The target is a sulfurtransferase of the TusA family from Actinomycetota, possibly one domain of a larger protein. Its binding site spans a short strand, the loop that follows it and the side of a nearby helix.

Target sequence: MCARSQRGDDAVPESQPAADQVLDCTGLQCPLPVIKTAQAIKTLSTGQVLELLATDPGVDPDMRAWTGRTGNDLVDIRKDGDVFHVLIRRVK

The starting binder is a nanobody: QVQLQESGGGLVQAGGSLKLSCTASGLISSIQYMGWFRQIARKKREFVASIRVSIGRTNYLDSVKGRFIISRDDAKNTLYLQMNSLKPEDTAVYYCAAKDDLFISTSASYYKYWGQGTQVTVSS

Predicted structure:
Amino acid sequence: MCARSQRGDDAVPESQPAADQVLDCTGLQCPLPVIKTAQAIKTLSTGQVLELLATDPGVDPDMRAWTGRTGNDLVDIRKDGDVFHVLIRRVK
Amino acid sequence: QVQLQESGGGLVQAGGSLKLSCTASGLISSIQYMGWFRQIARKKREFVASIRVSIGRTNYLDSVKGRFIISRDDAKNTLYLQMNSLKPEDTAVYYCAAKDDLFISTSASYYKYWGQGTQVTVSS
């Protein structure tokens, strides 16, 4: 079961790399955004950036855990309205 | 395979309206996005609008926002484009298109399935 953990920290703006691909997982509930991300990242070359869009708040802790476990780089997580924007750089 | 067939094109005066239809058949359960593109002469097909089938989220070319409305009837497997406040620069062949992945794109090269096109002519 996806853990739900939300921290309301003010996001510090950083320079954002342009995403090479954008994956639309809005409307999907956990664990589907993680599963679809794992499938989609395989279509990118090492060093490329995937932007994941999702609306299930469980995506925040799930993507932190998934990138930590798989060694892919979590570049950023931001929320714009109800939509999470997760930037992942393929490392391996 | 997915087959797409457009209808509803024609001649209309500037300021007028048309509604395009596109009926999908075949392996339609795999379709994630449907959209409309348009083409003037030998130029590249230009993105007009798209809809995420399962949730209905729409995206529009800036110059048509507020004038064009994309919609879909799930029961009929039919995509629509309501075109209001038409301008002569909207004159083009309009194509229905579909793709079966979750990647967002406004590029025609990302769309896998295509209709034959329907002519829309807006007279001044």
């Amino acid at each position: 079961m996806c853990a739900r953990s939300q921290r309301g920290d003010d996001a510090v703006p950083e320079s954002q790399p342009a995403a090479d691909q954008v994956l639309d997982c809005t409307g999907l509930q956990c664990p589907l955004p993680v599963i679809k991300t794992a499938q989609a990242i395989k279509t990118l070359s090492t060093g490329q950036v995937l932007e994941l869009l999702a609306t299930d708040p469980g995506v925040d802790p799930d993507m932190r855990a998934w990138t930590g476990r798989t060694g892919n780089d979590l570049v950023d997580i931001r929320k714009d309205g109800d939509v999470f924007h997760v930037l992942i750089r393929r490392v391996k | 395979q997915v087959q797409l067939q457009e209808s509803g094109g024609g001649l209309v005066q500037a300021g007028g309206s048309l509604k395009l239809s596109c009926t999908a058949s075949g392996l339609i359960s795999s379709i994630q996005y449907m959209g409309w593109f348009r083409q003037i002469a030998r130029k590249k097909r230009e993105f007009v609008a798209s809809i995420r089938v399962s949730i209905g989220r729409t995206n529009y070319l800036d110059s048509v926002k507020g004038r064009f409305i994309i919609s879909r009837d799930d029961a009929k497997n039919t995509l629509y484009l309501q075109m209001n406040s038409l301008k002569p620069e909207d004159t083009a062949v309009y194509y229905c298109a579909a793709k079966d992945d979750l990647f967002i794109s406004t590029s025609a090269s990302y769309y896998k399935y295509w209709g034959q096109g329907t002519q829309v002519t807006v007279s001044s």

On the target, the strand runs from Gln21 to Asp24, the loop includes Thr26, and the helix contributes Lys36 and Ala40. Nanobody residues are numbered sequentially rather than by an antibody scheme. All structures and binding outcomes here are computed, not measured at the bench.

What does R52L/L102P/F103M/Y110G do to the starting design? It ranks far lower, and the model cannot place it reliably on the target. The mutations remove the salt bridge from the binder's Arg52 to the target's Asp24, along with the aromatic rings at 103 and 110 in CDR3. Proline also lacks a backbone NH, which could disrupt the backbone hydrogen bond between Leu102 and Asp24. Any of these could contribute.

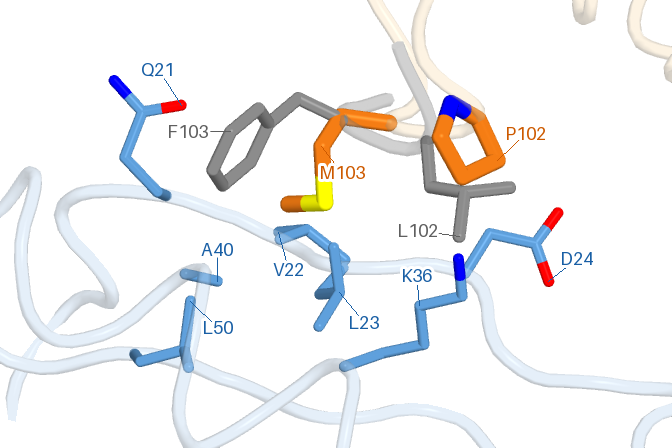
F103M and L102P laid onto the earlier pose near Leu23, Asp24 and Lys36, with old side chains gray, new ones orange and target residues blue. These views use one predicted model apiece and draw its polar contacts as dashes; the text follows the consensus of the predictions, so the two can differ.

How does I104V fare on its own? It ranks higher and becomes the best design so far. Valine keeps this CDR3 position's backbone hydrogen bond and packing with the target's Val22. It gives up isoleucine's contact with Asp24, against which the binder's Leu102 now packs. The shorter side chain may let the loop settle more comfortably along the strand.

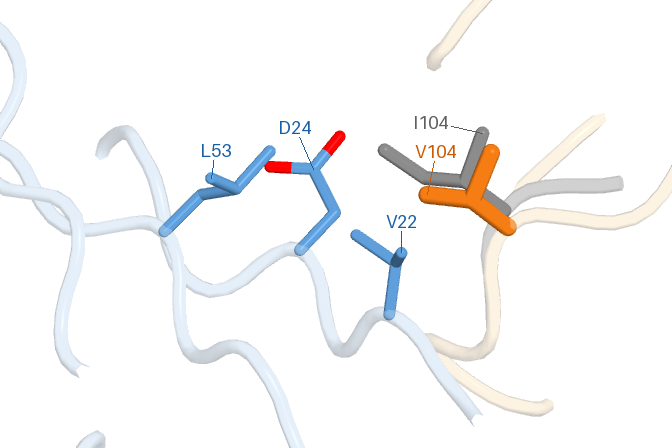
I104V beside the target's Val22, Asp24 and Leu53.

What happens when I55T is added in CDR2? Predicted binding is weaker, so the mutation is dropped. Isoleucine packs against the target's Thr26, whereas threonine only grazes it here. The binder's Arg52 also loses its hydrogen bonds to the backbone of Asp24 and Thr26, and Leu102 stops packing on Asp24, suggesting that the change loosens its surroundings.

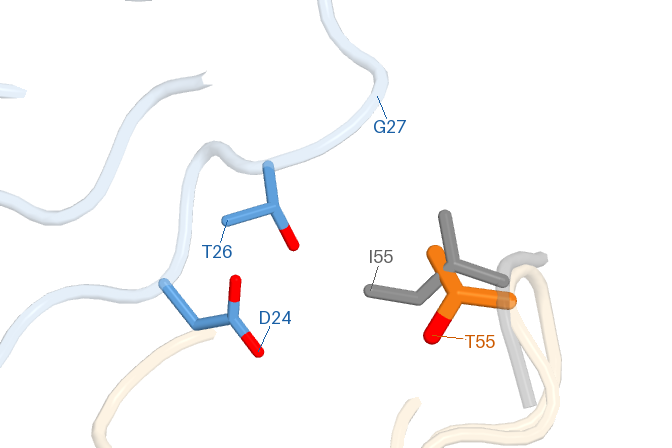
I55T with the target's Asp24, Thr26 and Gly27.

What is the effect of R52I? This single mutation is predicted to be severely damaging and leaves no dependable pose. From CDR2, arginine pairs with the charge of the target's Asp24, packs against it and hydrogen-bonds to the backbone of Asp24 and Thr26. Isoleucine is short and nonpolar and can supply none of those polar interactions, which points to Arg52 as an anchor.

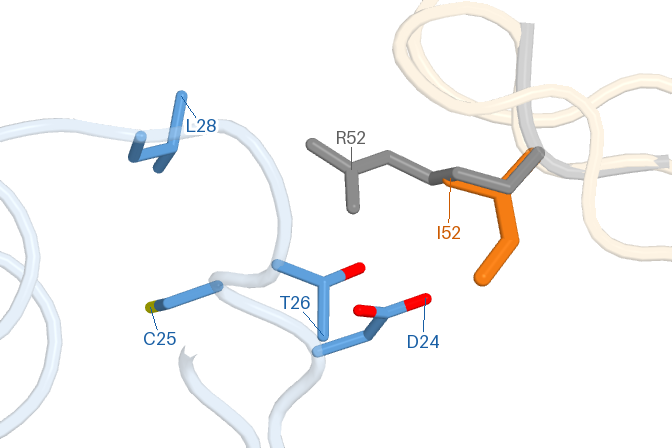
R52I overlaid on the earlier pose, near the target's Asp24, Cys25 and Thr26.

Where does R52E/I55L/L102Y/F103V stand? It is far inferior by the score, with no trustworthy placement. Glutamate would put a negative charge beside the target's Asp24, a likely source of repulsion. In CDR3, tyrosine adds bulk where leucine fits against Leu23 and Lys36, while valine has much less reach than phenylalanine. Their separate effects cannot be read from this design.

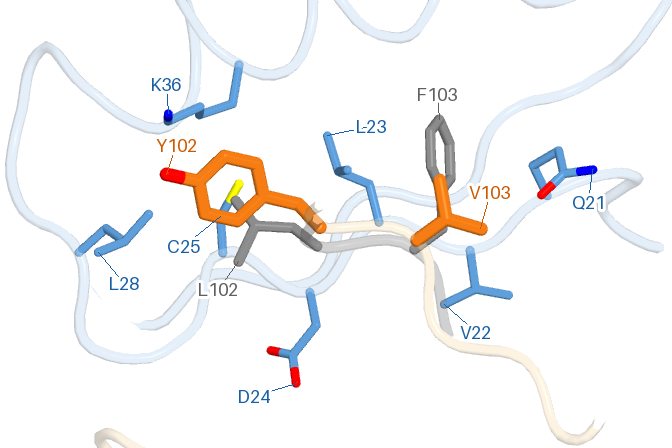
L102Y and F103V on the earlier pose, with the target's Gln21, Leu23 and Lys36.

And I55Q/L102K/F103Q? By the model, this design is much less likely to bind, and its position is unresolved even though Arg52 remains. All the mutations turn hydrophobic side chains polar. Leu102 and Phe103 ordinarily cover the target's Leu23, so that nonpolar patch may go poorly matched, and the new lysine would sit near the like charge of Lys36.

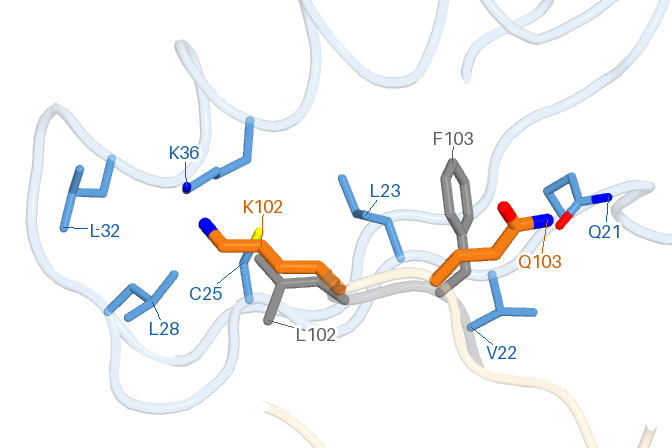
F103Q and L102K superimposed on the earlier pose around the target's Leu23, Leu28 and Lys36.

What does Y33E do in CDR1? The design ranks far lower. Tyrosine packs on the target's Asp24 and hydrogen-bonds to it, but glutamate makes no lasting contact with the target. The binder's Val104 picks up packing on Asp24 without making up the difference. Losing the ring and bringing one acid near another are both plausible causes.

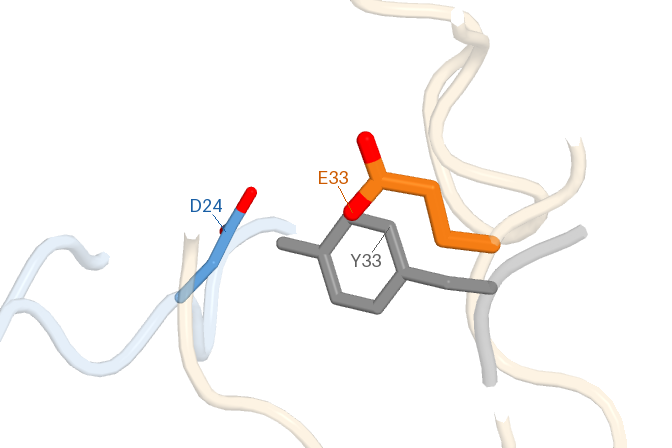
Y33E and the target's Asp24.

How does the model judge Y33K/R52S/L102I/Y110S? Predicted binding is much weaker, and no convincing complex emerges. Lysine offers a positive charge at 33, but serine removes the one at 52 and is probably too short to reproduce arginine's bonds to the target's backbone. The reshaped side chain at 102 and the loss of Tyr110's hydrogen bond to Gln21 further cloud the cause.

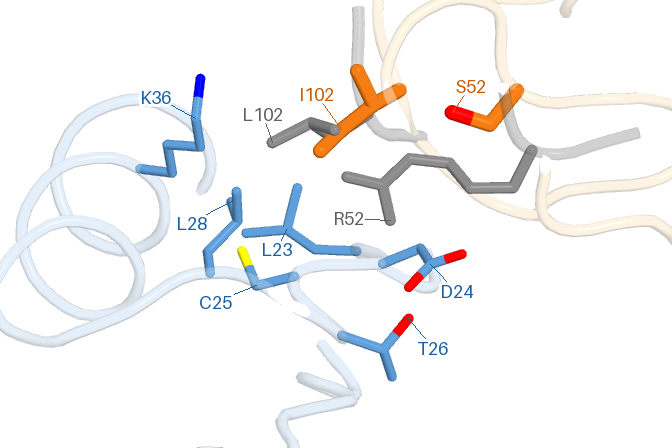
L102I and R52S near the target's Leu23, Asp24 and Thr26.

What comes of Y33F/S54A/Y110K/K112A? The combination is predicted to be advantageous and joins I104V in the best design so far. Phenylalanine keeps the ring against the target's Asp24 without tyrosine's hydrogen bond. The binder also loses the hydrogen bonds from Tyr110 to Gln21 and from Arg57 to Thr26, while positions 54 and 112 make no steady contact before or after. The contacts do not explain the gain, but those hydrogen bonds appear dispensable.

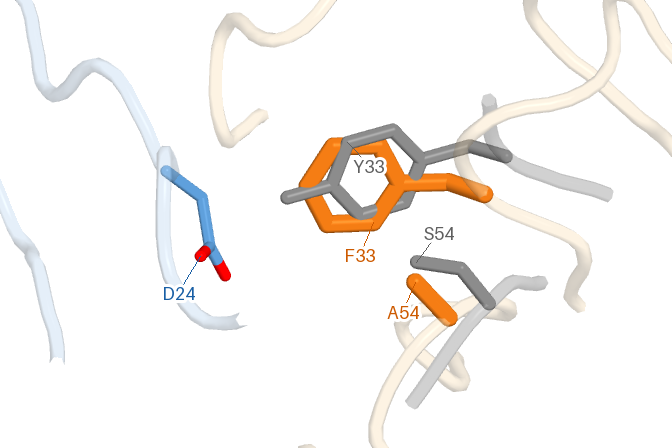
Y33F and S54A, shown with the target's Asp24.

How does Q32N/I55T/Y111W perform on this background? It is superior by the score, and all its mutations are carried forward. This time the binder's Thr55 both packs on the target's Thr26 and hydrogen-bonds to it. Positions 32 in CDR1 and 111 in CDR3 have no persistent target contact in either form. Since I55T alone ranked lower earlier, its value seems to depend on the surrounding sequence, and it cannot take sole credit.

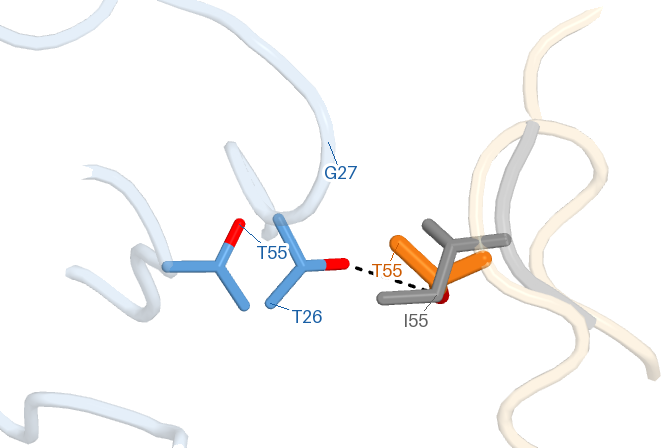
The binder's I55T beside the target's Thr26, Gly27 and its own Thr55.

What about R57M in CDR2? It ranks lower and is set aside. Arg57 now simply packs on the target's Thr26, and methionine keeps that contact while also reaching Val83. The contacts alone do not account for the drop, though arginine's positive charge may be useful near the acidic Asp24.

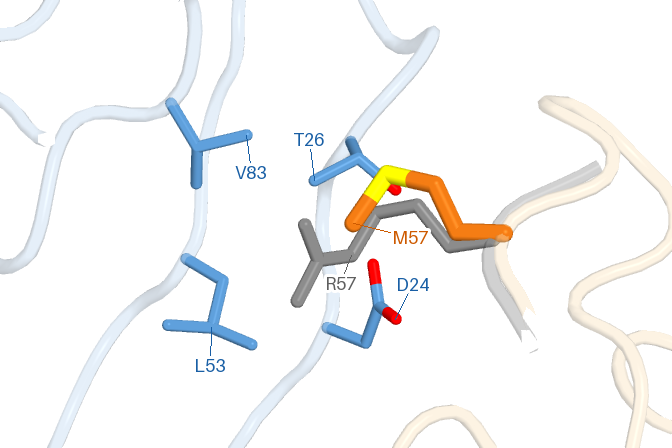
R57M among the target's Asp24, Thr26, Leu53 and Val83.

How does T55S/R57S/L102A/F103R compare? The model rates it much less likely to bind and settles on no pose. Smaller side chains at 55, 57 and 102 would strip packing from the target's Thr26, Leu23 and Lys36. Arginine at 103 would also bring a charge to the largely nonpolar surface of Leu23 and Ala40, so several parts of the interface may suffer together.

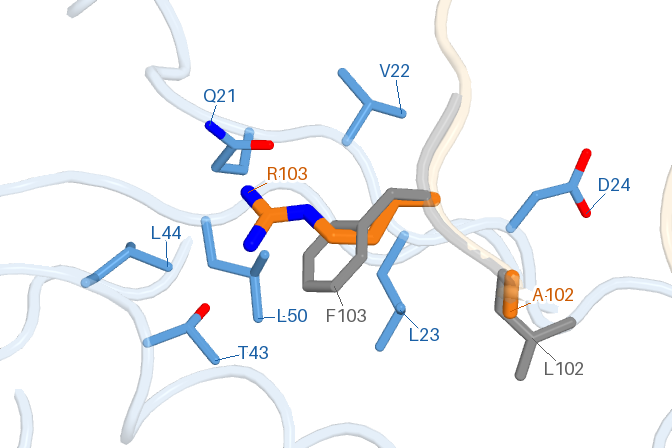
F103R and L102A placed on the earlier pose, near the target's Gln21, Leu23 and Thr43.

What follows from R52E/T55G/F103S? Predicted binding is far weaker, and the docking is uncertain. Glutamate again reverses the charge facing the target's Asp24. Glycine has no side chain to offer Thr26, and serine would leave vacant most of the space that Phe103 fills between strand and helix.

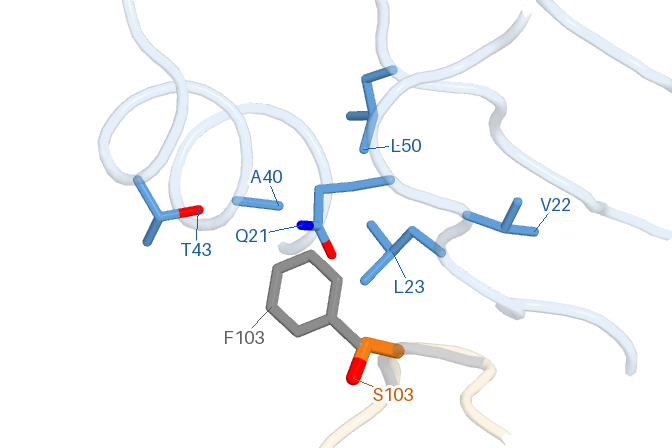
F103S modelled onto the earlier pose beside the target's Gln21, Leu23 and Ala40.

Where does F33Y/V53T/A54G/T55G land? It ranks far below the best design so far. Tyr33 regains its hydrogen bond to the target's Asp24, but Gly55 loses threonine's hydrogen bond to Thr26 and scarcely reaches it. Gly54 gives up alanine's faint contact with Thr26 and Gly27, and position 53 stays clear of the target. Adjacent glycines may also make CDR2 too flexible.

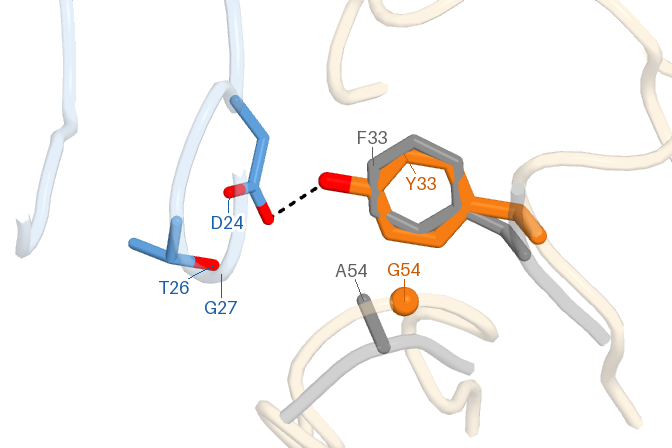
F33Y and A54G with the target's Asp24, Thr26 and Gly27.

What does the model make of F33K/R52N/R57V? The set is predicted to be highly damaging. Lys33 forms a salt bridge with the target's Asp24 and Asn52 hydrogen-bonds to it, yet Arg52's bonds to the backbone are gone. Val57 loses touch with the target, and the binder's Thr55 no longer hydrogen-bonds to Thr26. Pairing with the charge of Asp24 seems insufficient when the hold on the neighbouring loop slips.

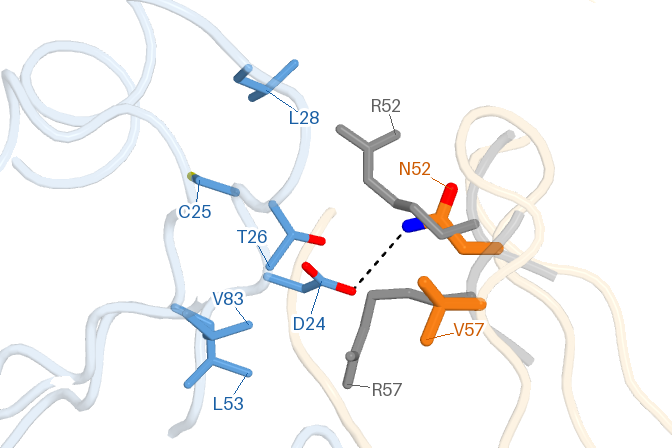
R52N and R57V near the target's Asp24, Thr26 and Val83.

How does R52Y/L102I/F103M turn out? It is markedly inferior by the score, and its binding geometry is undetermined. Tyrosine is large and can donate a hydrogen bond, but it has no positive charge for the target's Asp24. The CDR3 mutations stay hydrophobic while changing shape against Leu23, and whether they would be tolerated alone is unknown.

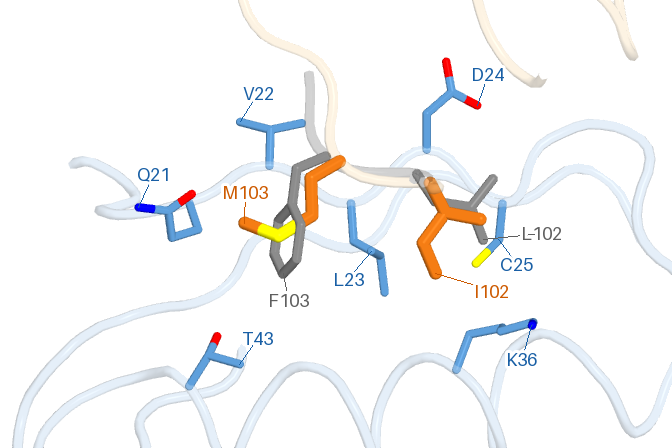
L102I and F103M laid over the earlier pose, with the target's Gln21, Leu23 and Lys36.

And what of R52E/T55S/L102V? It ranks far lower, with no reliable arrangement on the target. Serine and valine each trim a side chain that packs there, against Thr26 and Leu23 respectively. Glutamate facing Asp24 is the likeliest problem, since replacing Arg52 alone has already proved enough to lose the pose.

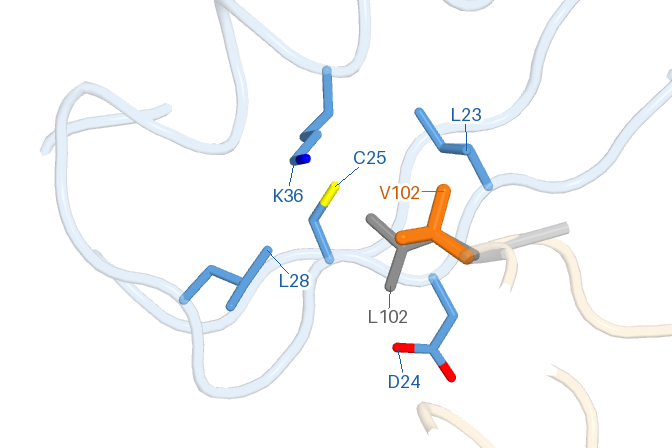
L102V set on the earlier pose near the target's Leu23, Asp24 and Lys36.

The best design overall carries Q32N/Y33F/S54A/I55T/I104V/Y110K/Y111W/K112A. It ranks far higher than the start, and the model is confident in its interface.

Final sequence: QVQLQESGGGLVQAGGSLKLSCTASGLISSINFMGWFRQIARKKREFVASIRVATGRTNYLDSVKGRFIISRDDAKNTLYLQMNSLKPEDTAVYYCAAKDDLFVSTSASKWAYWGQGTQVTVSS

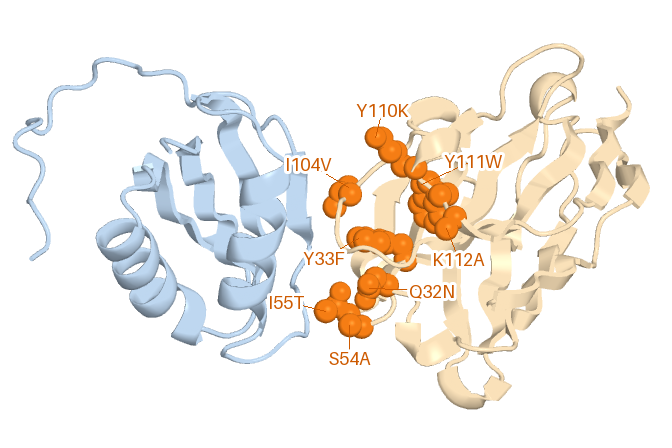
The whole final complex, with the target pale blue, the binder pale orange and side chains that differ from the start as orange spheres.

The predictions favor a binder built around the target's Asp24 and Thr26. Arginine at binder position 52 matches the aspartate's charge while holding the adjacent backbone, and every design that replaces it ranks far lower. An aromatic ring at 33 suits Asp24 and need not carry a hydroxyl. Thr26 is best served by packing from Arg57 and from position 55, where threonine can add a hydrogen bond in the right sequence context.

Along the strand, the model prefers backbone hydrogen bonds from binder positions 102 and 104 to Asp24 and Val22, with valine favored over isoleucine at 104. Leu102 and Phe103 provide hydrophobic cover from Leu23 across to Lys36 and Ala40, although neither is tested by a single mutation. The predictions argue against acidic side chains facing Asp24, glycines at 54 and 55, and small or polar replacements at 102 and 103.